# Reshaping an antibody interface with a Zobellviridae coil containing protein

A leucine in a loop of the target offered an antibody both a hydrophobic side chain to cover and a backbone open to hydrogen bonding. The target was a coil containing protein from unclassified Zobellviridae, possibly a single domain of it, and the binder was an antibody Fv. All structures here were predicted, and every binding outcome was computed from them rather than measured.

Target sequence: MSTVYILNRTRLIGENLEMHTRSTQAVCTELDIAHREMMERVADEIGRLARKGAREIYTTPLASNGNGIVIHYDDDEGVPMECYYQISTRELISE

Starting Fv: VH: QVQLQESGPGLVKPSETLSLTCAVSGHSISSVPRWGWIRQPPGRGLEWIGSIFLGDITDTNPSLKSRATISVDTSKNQFSLKLNSVTAADTAVYYCARYQLSRSATDYWGQGTLVTVSS VL: DIQLTQSPSFLSASVGDRVTIICRASQGINGFLAWYQQKPGKAPKLLIYAAKKLQSGVPSRFSGSGSGTEFTLTISSLQPEDFATYYCQQGYNYPLTFGQGTKVEIK

Predicted complex (target, then binder):
């Protein structure tokens, strides 16, 4: 048995939190790799949001252990929104 | 229209586990990313116990020294608190809480339930 | 941990007075400050979030201001229903923390 680290993104698709999508961004064998993948995708997402007209973009920690980031922004109509990146731990079952 | 209601024993013996459940109505628990617990000892201020993000990532107050566990049951639209090894110092009104989306403020509180730790 | 210190801890004022409560943080909190009102025997109620934004359904006589480490809750014209204990709370870093409270009594 070995531990894997799964990077997930939760992205809002509407004006309230009841509408969102969640997708796996990476599956990593080391926590350091998952952190690097998270930071790269957070930077890419900030760029994407800015190109779509988002304003007031900033990040906060999602958890005290560094295993998640919240991207806060106002969309192009001024509506406050969030996008979440989180690292989860799972057991790889191979045999 | 959103309502949070705490339930659980009002009296817990020292050294036992305090268990509380928050029932959420008027809203799906899975559509809000963060839920948590706050307590208030009688005649005293508010203390954050902890929160759970999307049913997975938890943070708890270090002052509780890992005695607190928060969990979610999406099929029942409920979340729960377990506090191990309680003492009289854990006597308080316990509130379940919904955190506001973007700013970590608590926009909905349960009514609160008094839990007394006594022999 | 980020400590929040409220001043005053207790105040007495007359209906119609302008009331000001200060919350000082032990470090910068990037405007992640909320204000709550709590009446005896009731749960706290959110008044102000993000330091300055009025929660839906809260009377406009309540306002918040401040940045960095110092924040203010103002009640522009105190009403009889405003006697309560007021708490600030930071949401910037873990653990989330509250101020010690300010009890407001109406003379």
């Amino acid at each position: 048995m070995s531990t894997v680290y799964i990077l997930n993104r939760t992205r809002l698709i509407g004006e309230n939190l009841e509408m969102h999508t969640r997708s796996t961004q990476a599956v990593c064998t080391e926590l350091d790799i998952a952190h690097r993948e998270m930071m790269e995708r957070v930077a890419d997402e900030i760029g994407r949001l800015a190109r779509k007209g988002a304003r007031e973009i900033y990040t906060t920690p999602l958890a005290s252990n560094g295993n998640g980031i919240v991207i806060h922004y106002d969309d192009d109509e001024g509506v406050p929104m969030e996008c979440y990146y989180q690292i989860s731990t799972r057991e790889l079952i191979s045999e | 229209q959103v309502q949070l209601q705490e339930s659980g024993p009002g009296l817990v013996k020292p050294s036992e586990t305090l268990s509380l459940t928050c029932a959420v109505s008027g809203h799906s628990i899975s559509s809000v990313p963060r839920w948590g617990w706050i307590r208030q000892p009688p005649g005293r201020g508010l203390e954050w116990i902890g929160s759970i993000f999307l049913g997975d990532i938890t943070d708890t107050n270090p002052s509780l020294k890992s005695r607190a566990t928060i969990s979610v049951d999406t099929s029942k639209n409920q979340f729960s608190l377990k506090l191990n090894s309680v003492t009289a110092a854990d006597t308080a009104v316990y509130y379940c809480a919904r955190y506001q989306l973007s700013r970590s403020a608590t926009d909905y509180w349960g009514q609160g339930t008094l839990v007394t730790v006594s022999s | 941990d980020i400590q929040l210190t409220q001043s005053p801890s207790f105040l007495s004022a007359s209906v119609g007075d302008r009331v000001t409560i200060i919350c000082r943080a032990s470090q910068g909190i990037n405007g992640f400050l909320a204000w709550y009102q709590q009446k005896p025997g009731k749960a706290p109620k959110l008044l102000i979030y993000a330091a300055k934004k009025l929660q839906s359904g809260v009377p406009s006589r309540f306002s918040g201001s401040g940045s960095g480490t110092e924040f203010t809750l103002t009640i522009s014209s105190l009403q009889p229903e405003d006697f309560a204990t007021y708490y600030c709370q930071q949401g910037y870093n873990y653990p989330l923390t509250f101020g010690q409270g300010t009890k407001v009594e109406i003379k």

Numbering is sequential along each chain and follows no antibody scheme. Binder residues are labelled heavy or light, and all others belong to the target.

In the starting model that leucine, Leu62, lay against heavy Phe53 and light Tyr94, while its backbone hydrogen-bonded to heavy Arg34 and light Tyr94. Nearby strands presented Tyr58, Glu82, Tyr84 and Gln86. Each round applied script-chosen mutations to the incumbent, the best design so far.

## Round 1: heavy Leu54→Arg and Asp59→Ser

Per the model, heavy Leu54→Arg with Asp59→Ser probably impaired recognition of the target. In CDR-H2, the leucine had rested against Arg22, while the aspartate had hydrogen-bonded to the side chain and backbone of Ser64. The variant could not be placed reliably, so repulsion from Arg22 and a serine too short to reach Ser64 were only possible explanations. The starting design stayed.

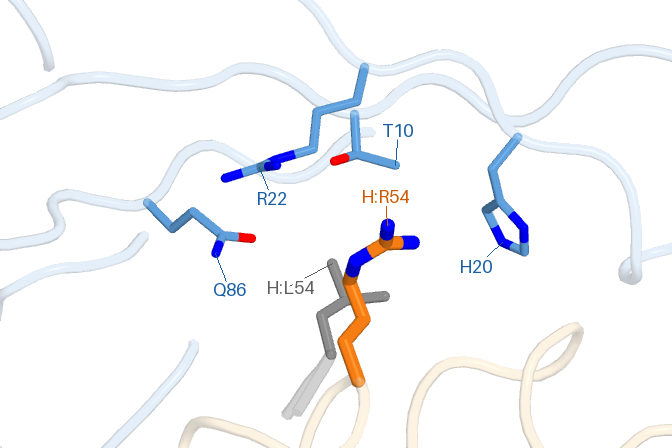
Heavy Leu54→Arg is shown near His20 and Arg22, with the old side chain gray, the new one orange and target residues blue. Each close-up shows one of several predicted models, with close polar atoms joined by dashes; a bond that most other predictions lack is treated as absent in the text.

## Round 2: heavy Ser31→Asn, Asp59→Leu and Ser102→Val

With heavy Ser31→Asn, Asp59→Leu and Ser102→Val, the complex was expected to be about as stable as before. The asparagine only grazed Glu18, where serine had packed. The leucine gave up the Ser64 hydrogen bonds to lean on Leu62, and the valine in CDR-H3 exchanged a backbone hydrogen bond to Glu82 for contact with Pro80 and Met81. The pose shifted, and new salt bridges to Glu82 and Arg22 may have offset the losses. Nothing was carried forward.

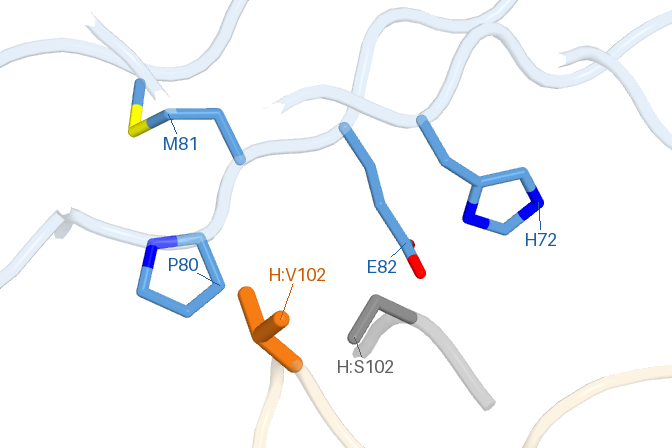
Heavy Ser102→Val is shown with Pro80, Met81 and Glu82.

## Round 3: heavy Ile57→Met and Asp59→Gln, light Asn93→Ile

The complex bearing heavy Ile57→Met and Asp59→Gln plus light Asn93→Ile was predicted to be looser than the incumbent's. The original residues had, respectively, touched Gln86, bonded to Ser64 and brushed Pro61. No dependable pose emerged to show which change mattered, and all were discarded.

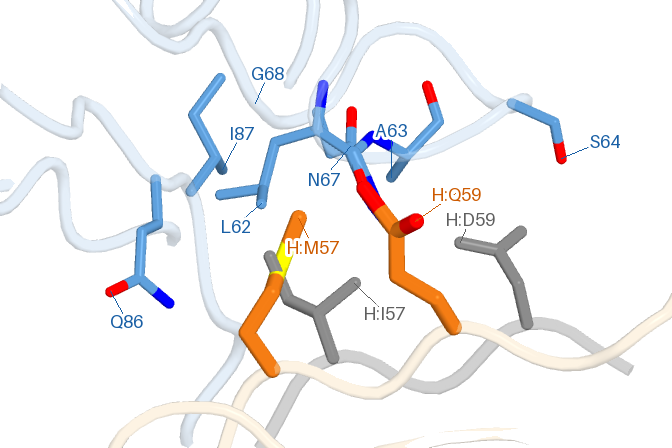
Heavy Ile57→Met and Asp59→Gln are shown with Ala63, Ser64 and Gln86.

## Round 4: heavy Ser31→Asp and Arg34→Tyr

Heavy Ser31→Asp and Arg34→Tyr, both in CDR-H1, left a weaker predicted binder and were dropped. The serine had adjoined Glu18, so an aspartate there may have been repelled, while removing the arginine may have cost its bond to the Leu62 backbone. The new pose was too uncertain to confirm either idea.

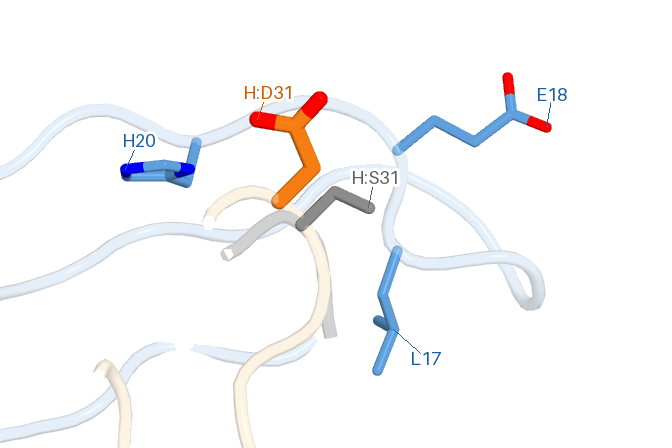
Heavy Ser31→Asp is shown with Leu17, Glu18 and His20.

## Round 5: heavy Ile57→Pro, Leu101→Ile and Arg103→Phe

With heavy Ile57→Pro, Leu101→Ile and Arg103→Phe, the modelled binder underperformed the incumbent, which stayed. The old isoleucine had contacted Gln86, the leucine had met Leu17 and Glu82, and the arginine had skimmed Pro80 and Glu82. Proline restricts the backbone and might have distorted CDR-H2, but the new contacts were unresolved.

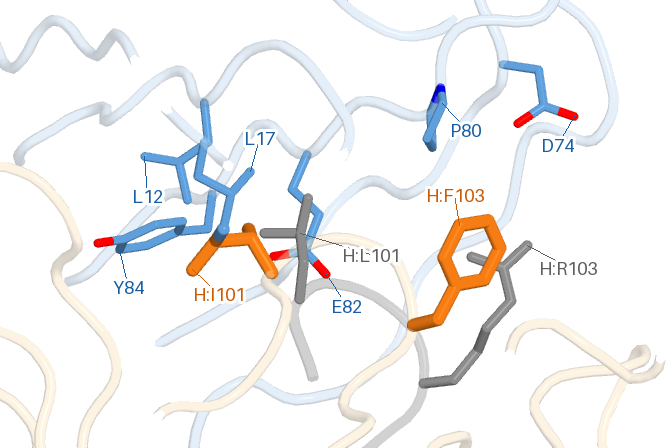
Heavy Leu101→Ile and Arg103→Phe are shown with Leu17, Pro80 and Glu82.

## Round 6: heavy Ser30→Asn, light Asn30→Arg and Phe32→Asp

Per the model, heavy Ser30→Asn with light Asn30→Arg and Phe32→Asp probably enhanced recognition. Heavy position 30 remained at the fringe of His20. In CDR-L1, the arginine reached Tyr58 from a position that had lacked a steady partner, and the aspartate replaced phenylalanine's packing against Tyr58 and Thr60 with a hydrogen bond to Tyr58. Tyrosine offers both a ring and a hydroxyl, so this pairing plausibly suited it. All three mutations entered the incumbent.

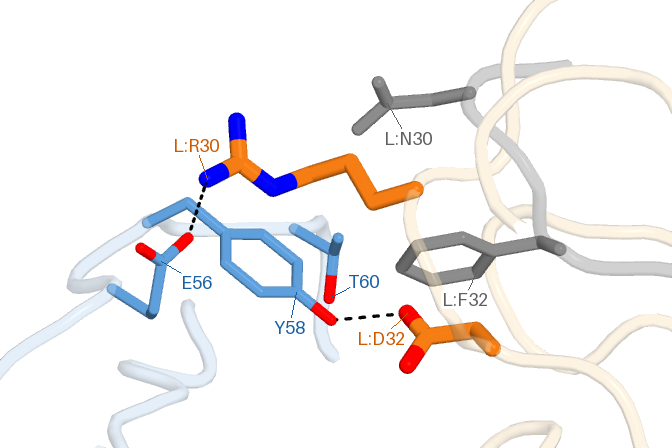
Light Phe32→Asp and Asn30→Arg are shown with the target's Glu56, Tyr58 and Thr60.

## Round 7: heavy Asp56→Thr and Ser102→Phe

Once the binder acquired heavy Asp56→Thr and Ser102→Phe, the complex was expected to be less stable. The threonine lost the aspartate's by now faint contacts with Gln86, Ser88 and Arg90. The phenylalanine lay against Thr10, Leu12 and Tyr84, whereas serine had merely grazed Glu82. Added packing thus did not guarantee improvement, perhaps because the ring fitted awkwardly or the acid was missed. Neither mutation was kept.

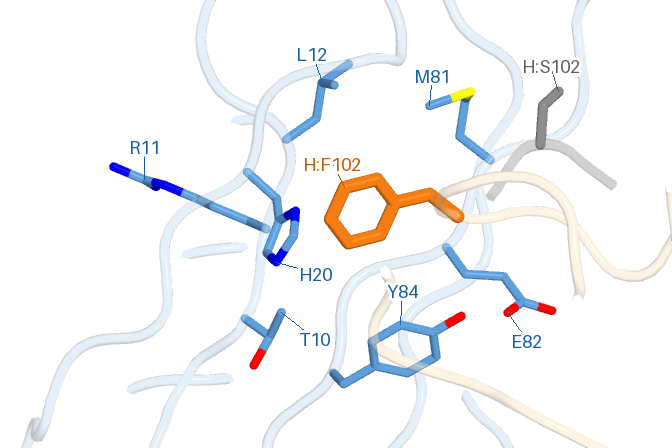
Heavy Ser102→Phe is shown with Thr10, Leu12 and Tyr84, the old binder laid onto the new pose.

## Round 8: heavy Asp56→Glu and Ile57→Phe

The complex bearing heavy Asp56→Glu and Ile57→Phe was predicted to be tighter than the incumbent's. Glutamate's extra methylene apparently supplied the reach that aspartate lacked: it formed salt bridges with Arg22 and Arg90 and hydrogen bonds with Gln86 and Ser88. The phenylalanine covered Leu62 and Ala63, whereas isoleucine had faced Gln86. Elsewhere, heavy Arg103 gained a salt bridge to Glu82 and heavy Pro33 left Tyr84. Both mutations were adopted.

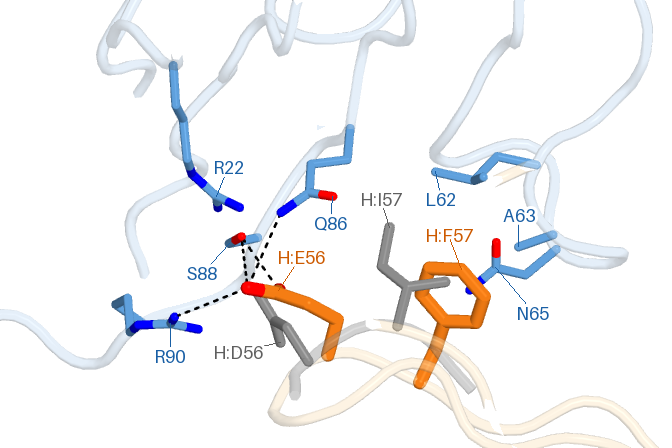
Heavy Asp56→Glu and Ile57→Phe are shown with Arg22, Leu62, Gln86 and Arg90.

## Round 9: heavy Arg34→Tyr and Phe57→Ile, light Asp32→Phe

Heavy Arg34→Tyr and Phe57→Ile with light Asp32→Phe left a far weaker predicted binder. The set reversed two adopted mutations, which contacted Leu62, Ala63 and Tyr58, and removed the arginine bonded to the Leu62 backbone. Without a credible pose, the loss could not be apportioned. The incumbent stood.

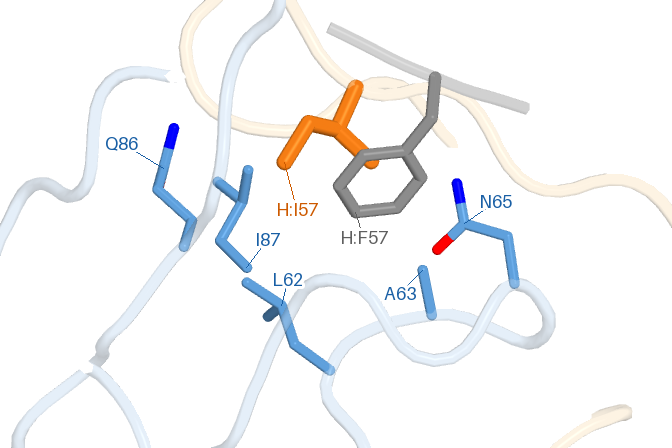
Heavy Phe57→Ile is shown with Leu62, Ala63 and Gln86.

## Round 10: heavy Phe53→Gly, light Tyr94→Leu

The computed effect of heavy Phe53→Gly and light Tyr94→Leu on affinity was severely detrimental. The phenylalanine had spanned Leu62, Tyr84 and Gln86, while the CDR-L3 tyrosine had lain along Pro61 through Ser64 and bonded to the Leu62 backbone. Losing both rings probably hollowed out the interface, although the variant's placement was uncertain. It was rejected.

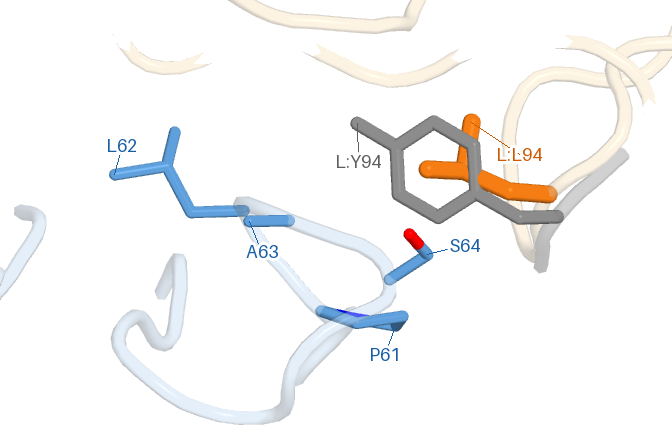
Light Tyr94→Leu is shown with Pro61 through Ser64, the variant laid onto the earlier design's pose.

## Round 11: heavy Arg34→Trp and Gly55→Trp

Per the model, heavy Arg34→Trp and Gly55→Trp probably left recognition about the same. Heavy Trp34 traded arginine's bond to the Leu62 backbone for packing against Leu62 and Tyr84, possibly an even exchange. Heavy Trp55 found no lasting partner, where glycine had scarcely reached Arg90. Other contacts came and went, and the incumbent was retained.

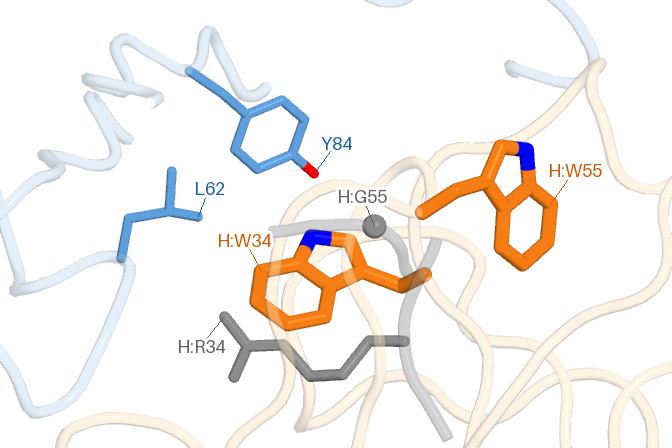
Heavy Arg34→Trp and Gly55→Trp are shown with Leu62 and Tyr84.

## Round 12: heavy Leu101→Asp, light Tyr94→Met

With heavy Leu101→Asp and light Tyr94→Met, the complex was expected to be far less stable. The leucine had nestled against Leu12 and Leu17. Aspartate kept Leu17 and made a backbone hydrogen bond to Tyr84, but brought negative charge close to Glu82. The methionine retained only Ala63 and Ser64, losing tyrosine's hold on Pro61 and Leu62, and heavy Arg34 and Phe53 also lost contacts. Repulsion and poorer packing may both have contributed, and the pair was discarded.

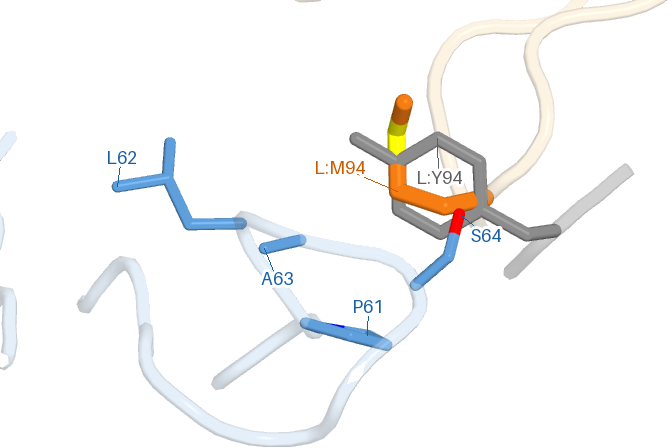
Light Tyr94→Met is shown with Pro61, Leu62, Ala63 and Ser64.

## Round 13: heavy Leu101→Arg, light Tyr94→Phe

The complex bearing heavy Leu101→Arg and light Tyr94→Phe was predicted to be looser than the incumbent's. The arginine abandoned Leu12 and Leu17 for Glu82, without forming a salt bridge. The phenylalanine still covered Leu62 and Ala63 but made no bond to the Leu62 backbone, suggesting a role for tyrosine's hydroxyl. Neither change was retained.

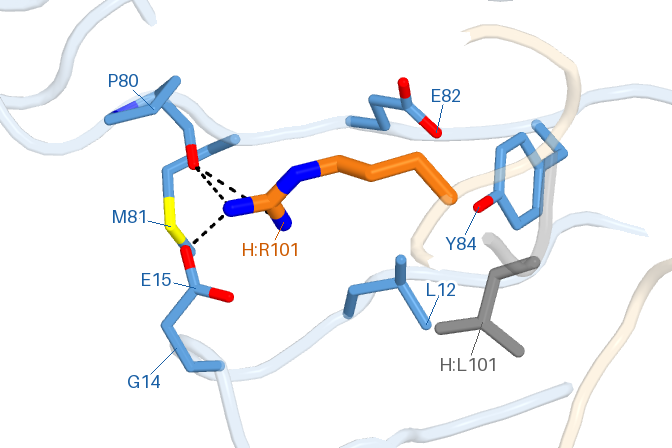
Heavy Leu101→Arg is shown with Leu12, Glu15 and Glu82.

## Round 14: heavy Leu101→Ile, light Gly91→Trp

Heavy Leu101→Ile and light Gly91→Trp left a much weaker predicted binder and were set aside. The glycine had made no steady target contact. A tryptophan there may have crowded neighboring loops, or isoleucine's branching may have disturbed the fit against Leu12 and Leu17. No trustworthy pose distinguished these possibilities.

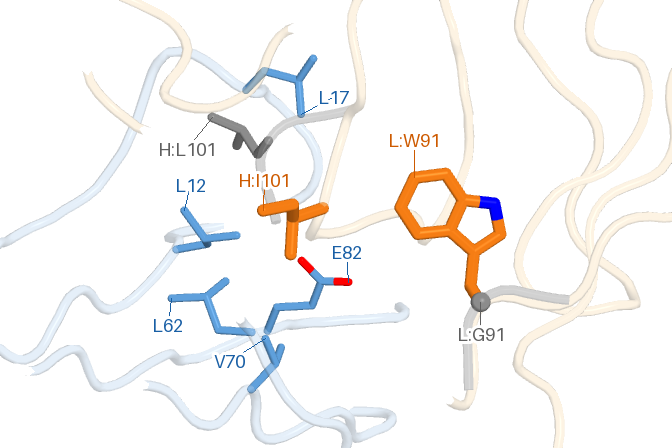
Heavy Leu101→Ile and light Gly91→Trp are shown with Leu12, Leu17 and Leu62, the variant laid onto the earlier design's pose.

## Round 15: heavy Ser102→Met, light Asp32→Asn

With heavy Ser102→Met and light Asp32→Asn, the modelled binder outperformed the incumbent. The serine had bonded to Glu82 and touched Tyr84. Methionine reached Leu62, Val70 and Tyr84 while bonding to Glu82 through its backbone, its flexible side chain plausibly suiting this hydrophobic patch. The asparagine hydrogen-bonded to Tyr58, against which the aspartate had lately only packed. Although heavy Arg103 lost its salt bridge to Glu82, both mutations were kept.

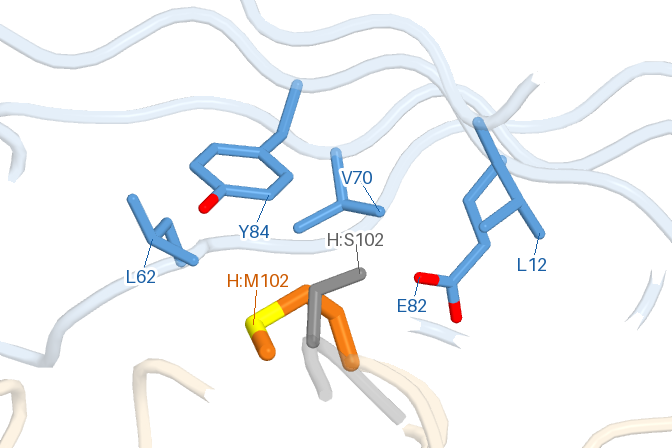
Heavy Ser102→Met is shown with Leu62, Val70, Glu82 and Tyr84.

## The resulting design

The best design combined heavy Ser30→Asn, Asp56→Glu, Ile57→Phe and Ser102→Met with light Asn30→Arg and Phe32→Asn. It was predicted to bind far better than the start, with moderate confidence in its interface.

Final Fv: VH: QVQLQESGPGLVKPSETLSLTCAVSGHSINSVPRWGWIRQPPGRGLEWIGSIFLGEFTDTNPSLKSRATISVDTSKNQFSLKLNSVTAADTAVYYCARYQLMRSATDYWGQGTLVTVSS VL: DIQLTQSPSFLSASVGDRVTIICRASQGIRGNLAWYQQKPGKAPKLLIYAAKKLQSGVPSRFSGSGSGTEFTLTISSLQPEDFATYYCQQGYNYPLTFGQGTKVEIK

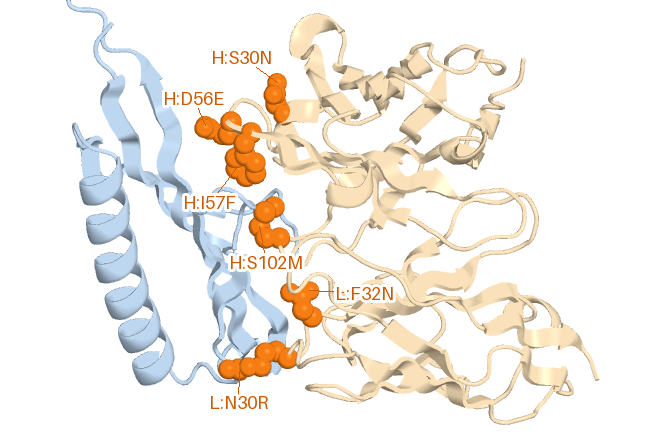
The whole final complex is shown with the target pale blue, the binder pale orange and side chains that differ from the start as orange spheres.

## What the target wanted

Because mutations always came in groups, preferences at single positions remained inferences. The predictions favored an aromatic enclosure of Leu62 by heavy Phe53, heavy Phe57 and light Tyr94, with the tyrosine bonded to the target backbone and heavy Asp59 holding Ser64. They also favored a long acid at heavy 56 for Gln86, Ser88 and Arg90, leucine at heavy 101, and a flexible hydrophobic side chain at heavy 102 for Leu62, Val70 and Tyr84. Tyr58 was best served by arginine at light 30 and a small hydrogen-bonding residue at light 32.

The predictions disfavored designs that stripped the rings around Leu62, replaced light Tyr94 or heavy Leu101, or put like charges beside Glu18, Arg22 or Glu82. Designs with tyrosine at heavy 34, or a bulky ring at heavy 102 or light 91, also fared poorly.